Side-chain swaps in a minibinder against a bacterial XRE family transcriptional regulator

The site on this bacterial XRE family transcriptional regulator posed a problem of mixed chemistry. Its helices and loops presented leucines and aromatic rings interspersed with charged side chains and backbone polar groups, so a binder had to cover a greasy surface while accommodating the polar atoms in and around it. The binder was a helical protein of 76 residues. All structures and binding effects described here were computed, not measured.

Target sequence: MALLVALRLALYAFGMGRPMRALPVELADAPWPEVPSSDQFGEIARQFVLNVRDAMAGRSLRAVAADAGIGHVTLQRVLAGQAWPDLVTIARLEVGLDAALWPRHPVS

Starting binder sequence: MSEEEKKRRLEMYANLQPVLALLAKLLFEKNGVKPSIENYEKMSAEFFRLIFEFPDLSAEELYEKMEEFAKKLPKQ

A script chose the swaps, all of them in the binder. Each variant was built from and compared with the parent sequence, meaning the best design up to that point.

The first variant was Q17N+L23W+E29K, all in the binder's first helix. Q17 had rested against target D86 and hydrogen-bonded to the backbone of target L87, L23 had touched target L3, and E29 had formed a salt bridge with target R104. What the swaps did, basically, was sharply reduce predicted binding. No reliable bound structure emerged. A shorter amide, a bulky ring and a reversed charge could each have hurt, but their effects were not separated.

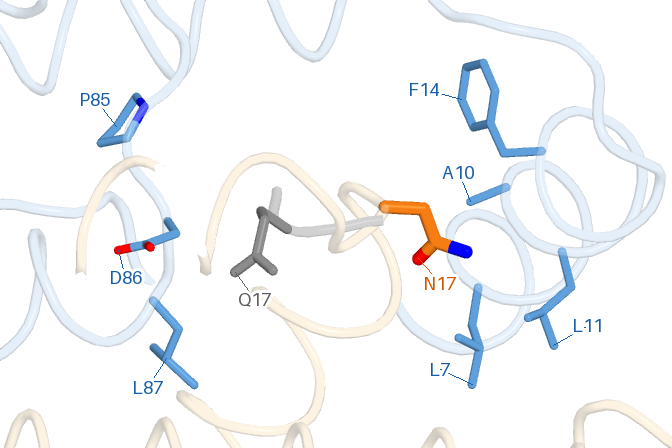
Q17N overlaid on the parent's pose near target D86 and L87, with the old side chain gray, the new one orange and target residues blue. Here and below, any dashes link polar atoms that lie close in one sampled model; the text follows the consensus of the predictions, so the two can differ.

A14I enlarged a first-helix alanine that had no steady contact with the target. Its effect on modelled binding was strongly negative. The binder could not be placed with confidence, and the contacts did not explain why.

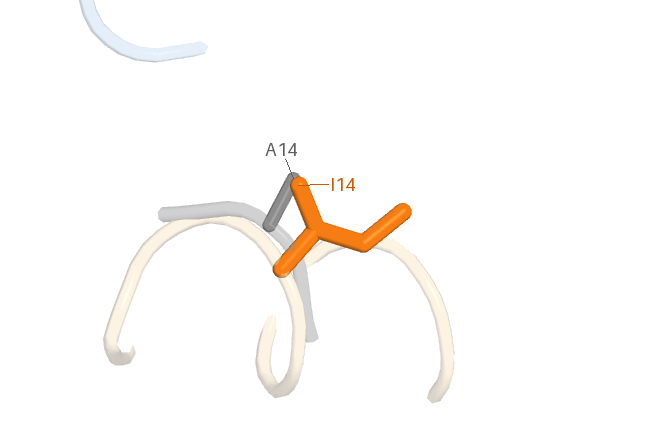
A14I, with no target residue close enough to be drawn.

L22N put an amide in place of a first-helix leucine that lay against target F41, I44, H105 and P106. After this swap, the predicted affinity was far lower. The binding geometry became uncertain, possibly because nothing in this particular sequence made up for the lost nonpolar contact.

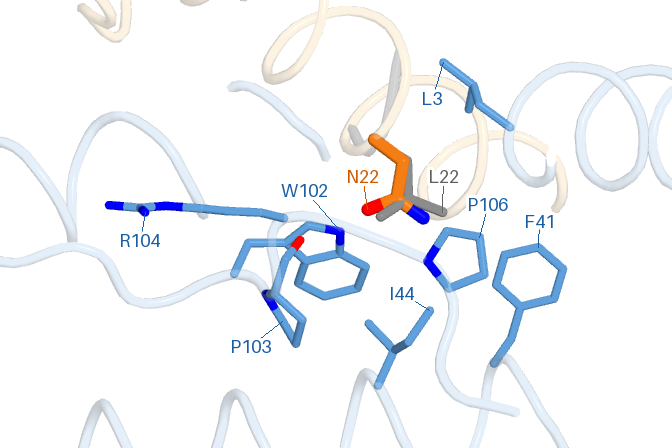
L22N overlaid on the parent's pose near target F41, I44, W102 and P106.

L22R gave the same position, beside target F41 and I44, a long, positively charged side chain. The computed interaction lost much of its strength against the parent sequence. There was no dependable pose to inspect, but arginine was probably too large for the space and costly to strip of water.

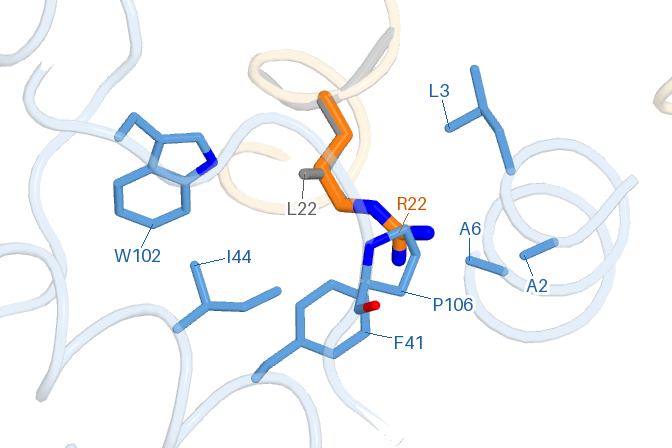
L22R superimposed on the parent's pose among target L3, F41, I44 and W102.

In the second helix, I37W replaced an isoleucine that touched target R92 and V95. The swap cut predicted binding severely. It left no convincing complex, perhaps because the broad indole ring could not fit where the compact isoleucine had met the target helix.

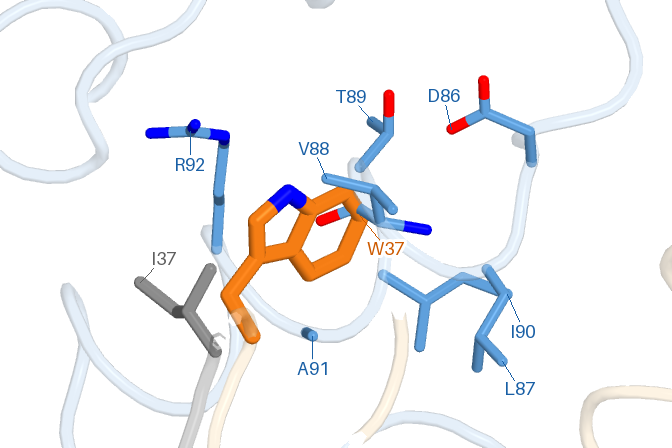
I37W laid onto the parent's pose beside target V88, A91 and R92.

Q17D exchanged the glutamine that contacted target D86 and the backbone of L87 for a short acid. The expected effect on binding was heavily negative. No trustworthy pose was found. Aspartate would have brought negative charge close to target D86 and, like the asparagine tried earlier, may have been too short to keep the hydrogen bond.

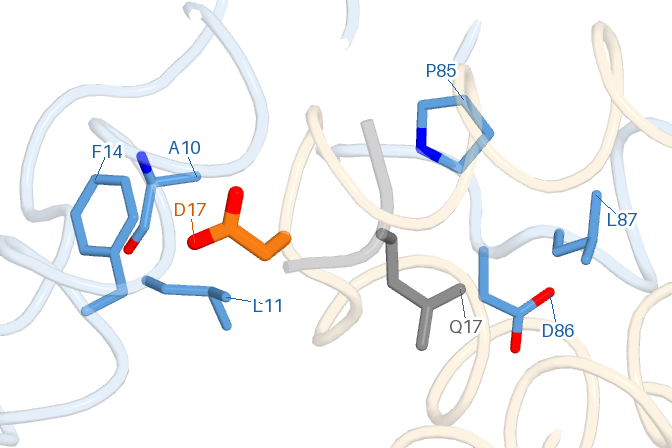
Q17D overlaid on the parent's pose near target P85, D86 and L87.

R8M+L20M+Y40M placed methionines in the first two helices. Binder R8 had hydrogen-bonded to the backbone of target G15, L20 had touched target L87, and Y40 had covered target L87 and A91. After these swaps, the modelled affinity was much lower. The complex was poorly defined. Losing the hydrogen bond or loosening the fit around target L87 could have been responsible, though no single swap could be blamed.

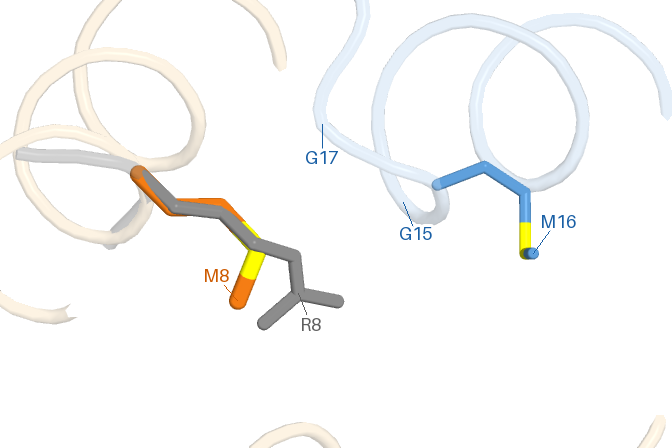
R8M superimposed on the parent's pose beside target G15, M16 and G17.

L20V shortened the leucine that met target L87. This variant's predicted interaction was far weaker than that of the parent sequence. Its contacts could not be assigned reliably, but valine has less reach than leucine and is less suited to a helix, and either may have mattered.

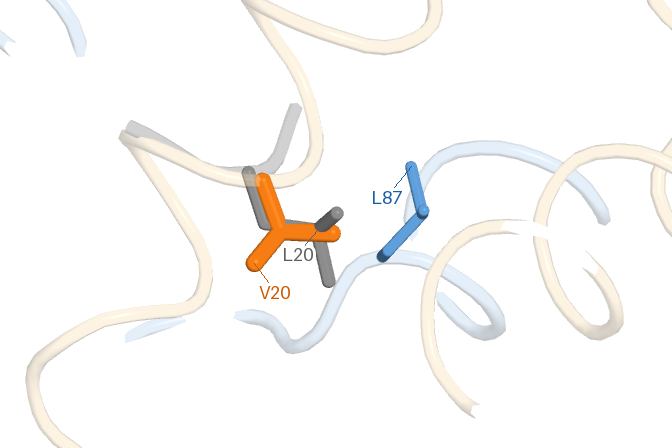
L20V laid onto the parent's pose next to target L87.

L22V made the same shortening at the leucine facing target F41, I44, H105 and P106. What this swap did was boost predicted binding, and the variant became the parent sequence. V22 kept target F41 and H105 and traded I44 and P106 for L3 and W102. Elsewhere, binder I37 gained target A91, while L16 lost target L11 and V19 lost target A6. The smaller side chain may have let the helix settle more comfortably against the target's aromatic rings.

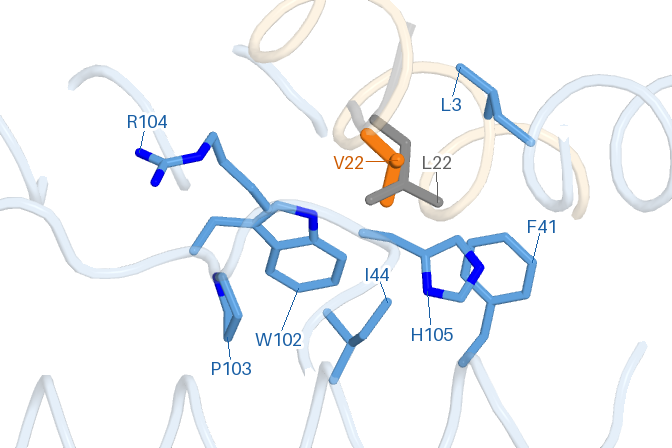
L22V among target L3, F41, W102 and H105.

P18Y+V19F+F47Y added bulk at three positions. Binder P18 had sat against target F41 and W84, V19 against target L7 and F41, and F47, in the second helix, against target L7. The effect on computed binding was strongly negative. No clear bound arrangement was obtained. Two new rings on adjacent residues may have crowded the area around target F41, although the added hydroxyl at position 47 could also have contributed.

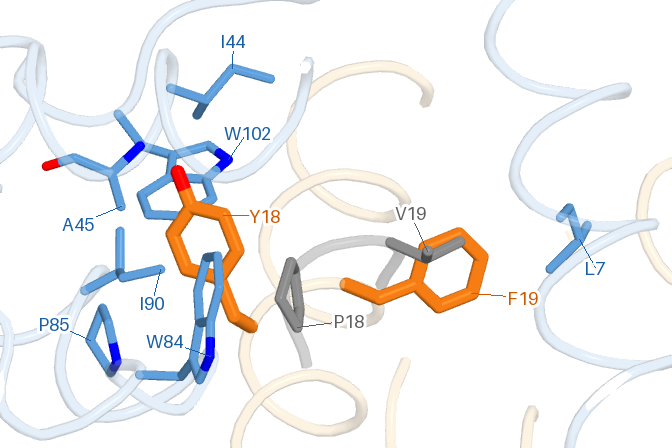
P18Y and V19F overlaid on the parent's pose near target L7, I44, W84 and W102.

N15I removed a first-helix asparagine that touched target F14 and M20 and hydrogen-bonded to the backbone of target R21. After the swap, the expected affinity was far lower. The binder's placement was unreliable. An isoleucine side chain cannot form hydrogen bonds, so it probably left the target loop without a polar partner.

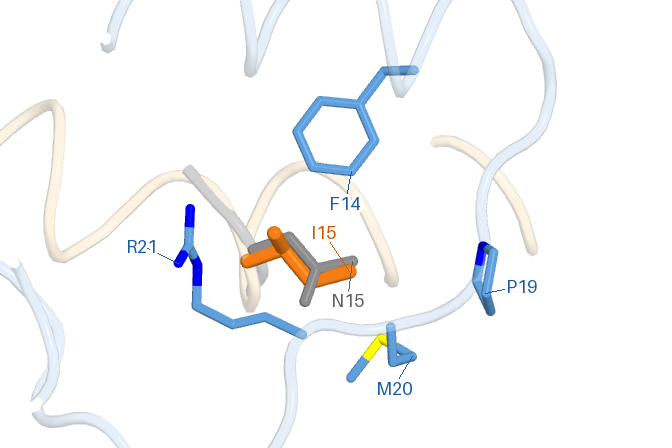
N15I superimposed on the parent's pose beside target F14, M20 and R21.

K25F replaced a first-helix lysine that formed a salt bridge with target E94 and lay along target W102. The modelled interaction lost a great deal of strength against the parent sequence, and no credible pose remained. Lysine offered both a charge for the acid and a hydrocarbon stem for the ring, a combination that phenylalanine presumably could not replace.

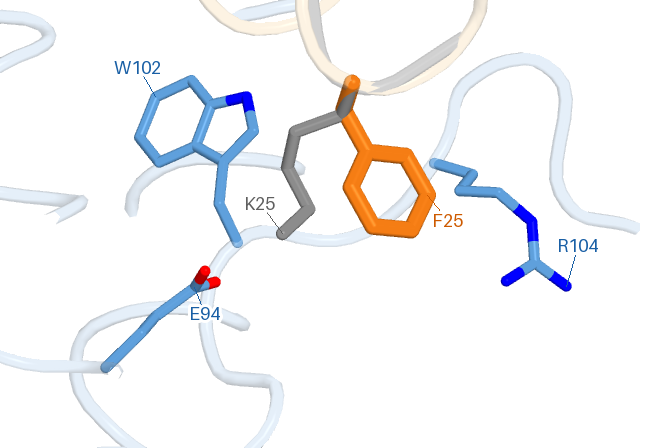
K25F laid onto the parent's pose near target E94, W102 and R104.

E64K reversed the charge of a third-helix residue with no lasting target contact. The swap basically left predicted binding as it was, and it was not carried forward. K64 also stayed clear of the target, which likely explained the tolerance. The hydrogen bond from binder N15 to the backbone of target R21 dropped out, for no evident reason.

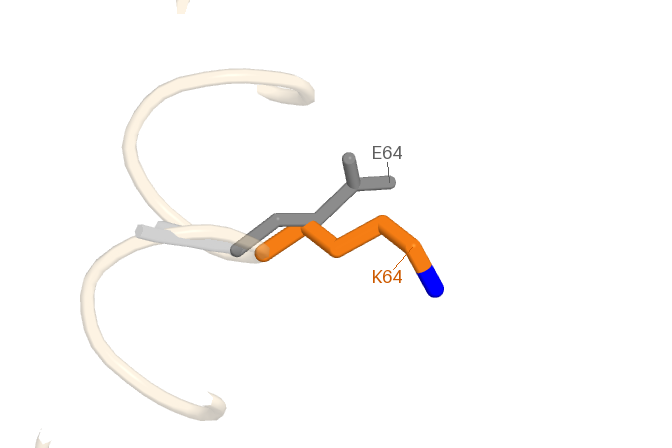
E64K, with no target residue near enough to appear.

L10E put an acid in place of a first-helix leucine that did not consistently touch the target. The effect on computed binding was positive, and L10E joined L22V in the parent sequence. E10 made no steady contact either, so the interface did not account for the gain. Glutamate may simply have suited a position facing water.

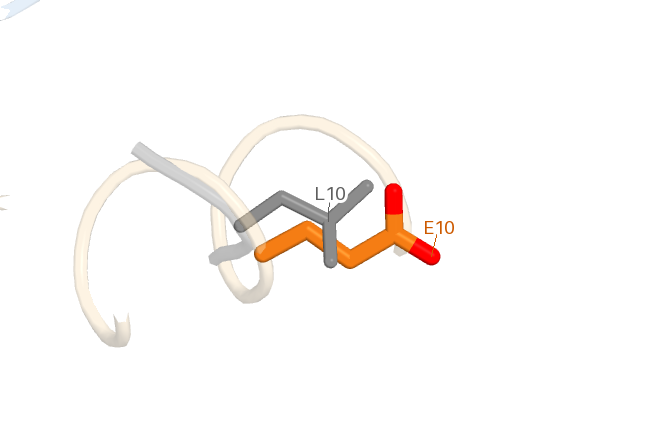
L10E, with no target residue within drawing distance.

E11I+E41D+L62G altered all three helices. Binder E11 had only grazed target M20, E41 had touched target V88 and formed a salt bridge with target R92, and L62 had rested on target L7 and L11. After these swaps, the predicted affinity was much lower. The bound structure was uncertain. Aspartate may have fallen short of target R92, and glycine would have removed packing and could have loosened its helix, but the contributions could not be told apart.

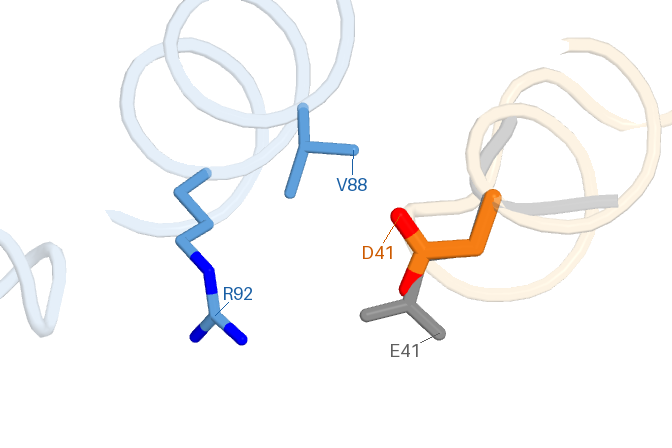
E41D overlaid on the parent's pose beside target V88 and R92.

Next came A14I+V22N+F54N. In the parent sequence, A14 now touched target M20, V22 lay against target L3, F41 and H105, and the loop residue F54 had no steady target contact. The modelled interaction gained strength, and all three swaps were carried forward. I14 stayed against target M20, while N22 exchanged the valine's packing for a hydrogen bond to target W102. Binder Y13 also picked up target D86, and P18 reached target W102. Isoleucine at 14 and asparagine at 22 had each fared very badly alone in the starting sequence, so their value apparently depended on each other, on F54N or on the inherited L10E. No one swap could be given the credit.

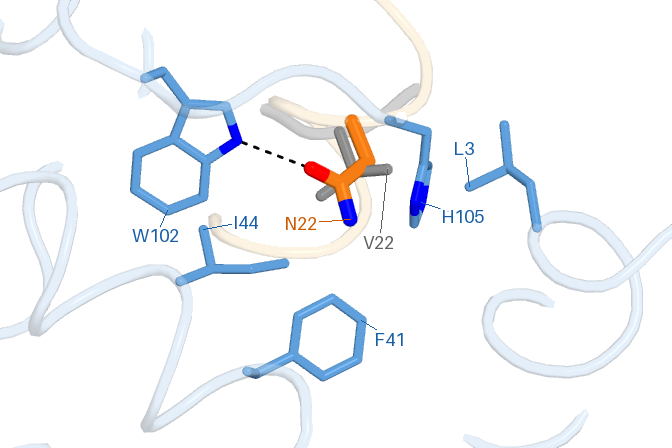
V22N among target L3, F41, W102 and H105.

N15Q lengthened the asparagine that touched target F14 and M20 and hydrogen-bonded with target R21. The swap left expected binding about where it was, and the parent sequence kept N15. Q15 still met target F14 and M20, bonded to the backbone of R21 and now leaned against that residue too. The hydrogen bond from its own backbone was lost, as were the contacts of binder L16, A24 and L62 with target A10, L87 and L11, respectively. Keeping an amide probably made the extra length tolerable.

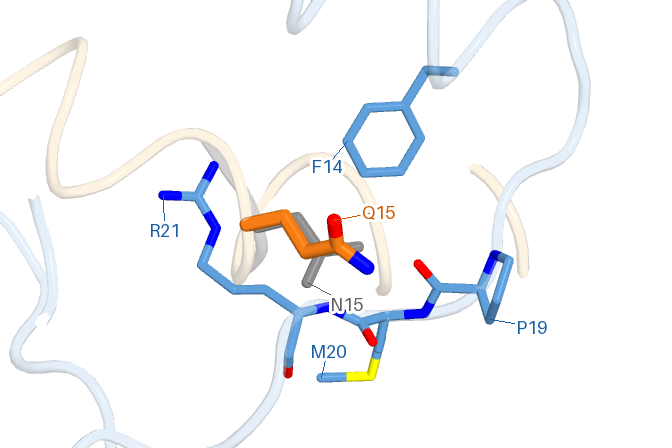
N15Q beside target F14, P19, M20 and R21.

N15L+L23I+E60Y changed that same asparagine, the leucine touching target L3, and a third-helix glutamate that formed a salt bridge with target R8. The effect on predicted binding was strongly negative. L15 touched only target A10, having lost F14, M20 and the hydrogen bonds with R21. I23 kept target L3, Y60 gave up the salt bridge and merely brushed target L4, and binder L62 lost target L11. The missing polar contacts were the likeliest cause, in line with N15I, though this variant isolated none of its swaps.

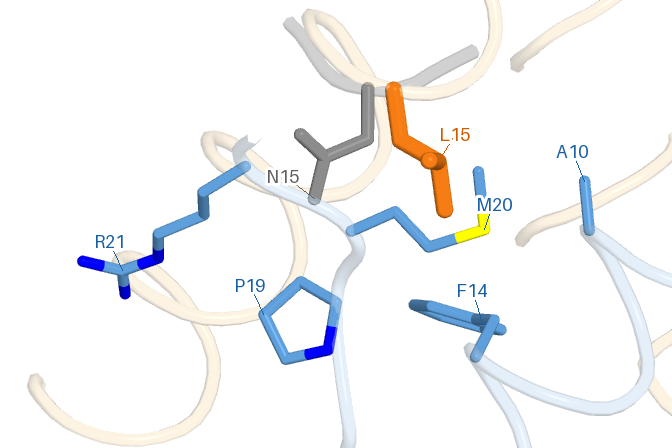
N15L near target A10, F14, M20 and R21.

The best design overall differed from the start by L10E+A14I+L22N+F54N, with position 22 having passed through valine. It ranked far above the starting sequence, and its interface was predicted with confidence.

Final binder sequence: MSEEEKKRREEMYINLQPVLANLAKLLFEKNGVKPSIENYEKMSAEFFRLIFENPDLSAEELYEKMEEFAKKLPKQ

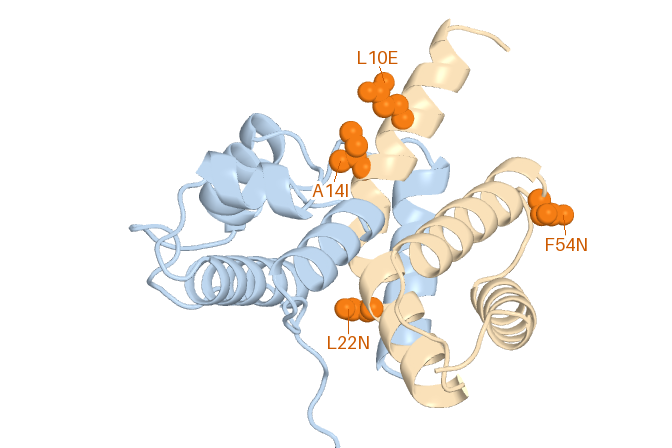
The whole final complex, with the target pale blue, the binder pale orange and the side chains that differ from the start shown as orange spheres.

Taken together, the predictions favored an interface carried mainly by the binder's first helix, with nonpolar side chains of moderate size: P18 and V19 against target F41, L20 against target L87, and L23 and L26 against target L3. The other helices added I37 by target R92 and V95, Y40 by target L87 and A91, and F47, I51 and L62 over the patch formed by target L7 and L11. Where the binder met target backbone, they favored amides, with asparagine or glutamine at 15 and glutamine at 17. Position 22 did best with a small side chain, either valine or, only alongside the other retained swaps, an asparagine bonded to target W102.

The favored designs also kept binder K25, E29, E41 and E60 paired with target E94, R104, R92 and R8, respectively, although only K25 was tested alone. The single swaps argued against a hydrophobic residue at 15, a short acid at 17, valine at 20, arginine at 22 and aromatic rings at 25 or 37. The case against extra bulk at 18, 19 and 23 was less certain, because it rested on combined swaps.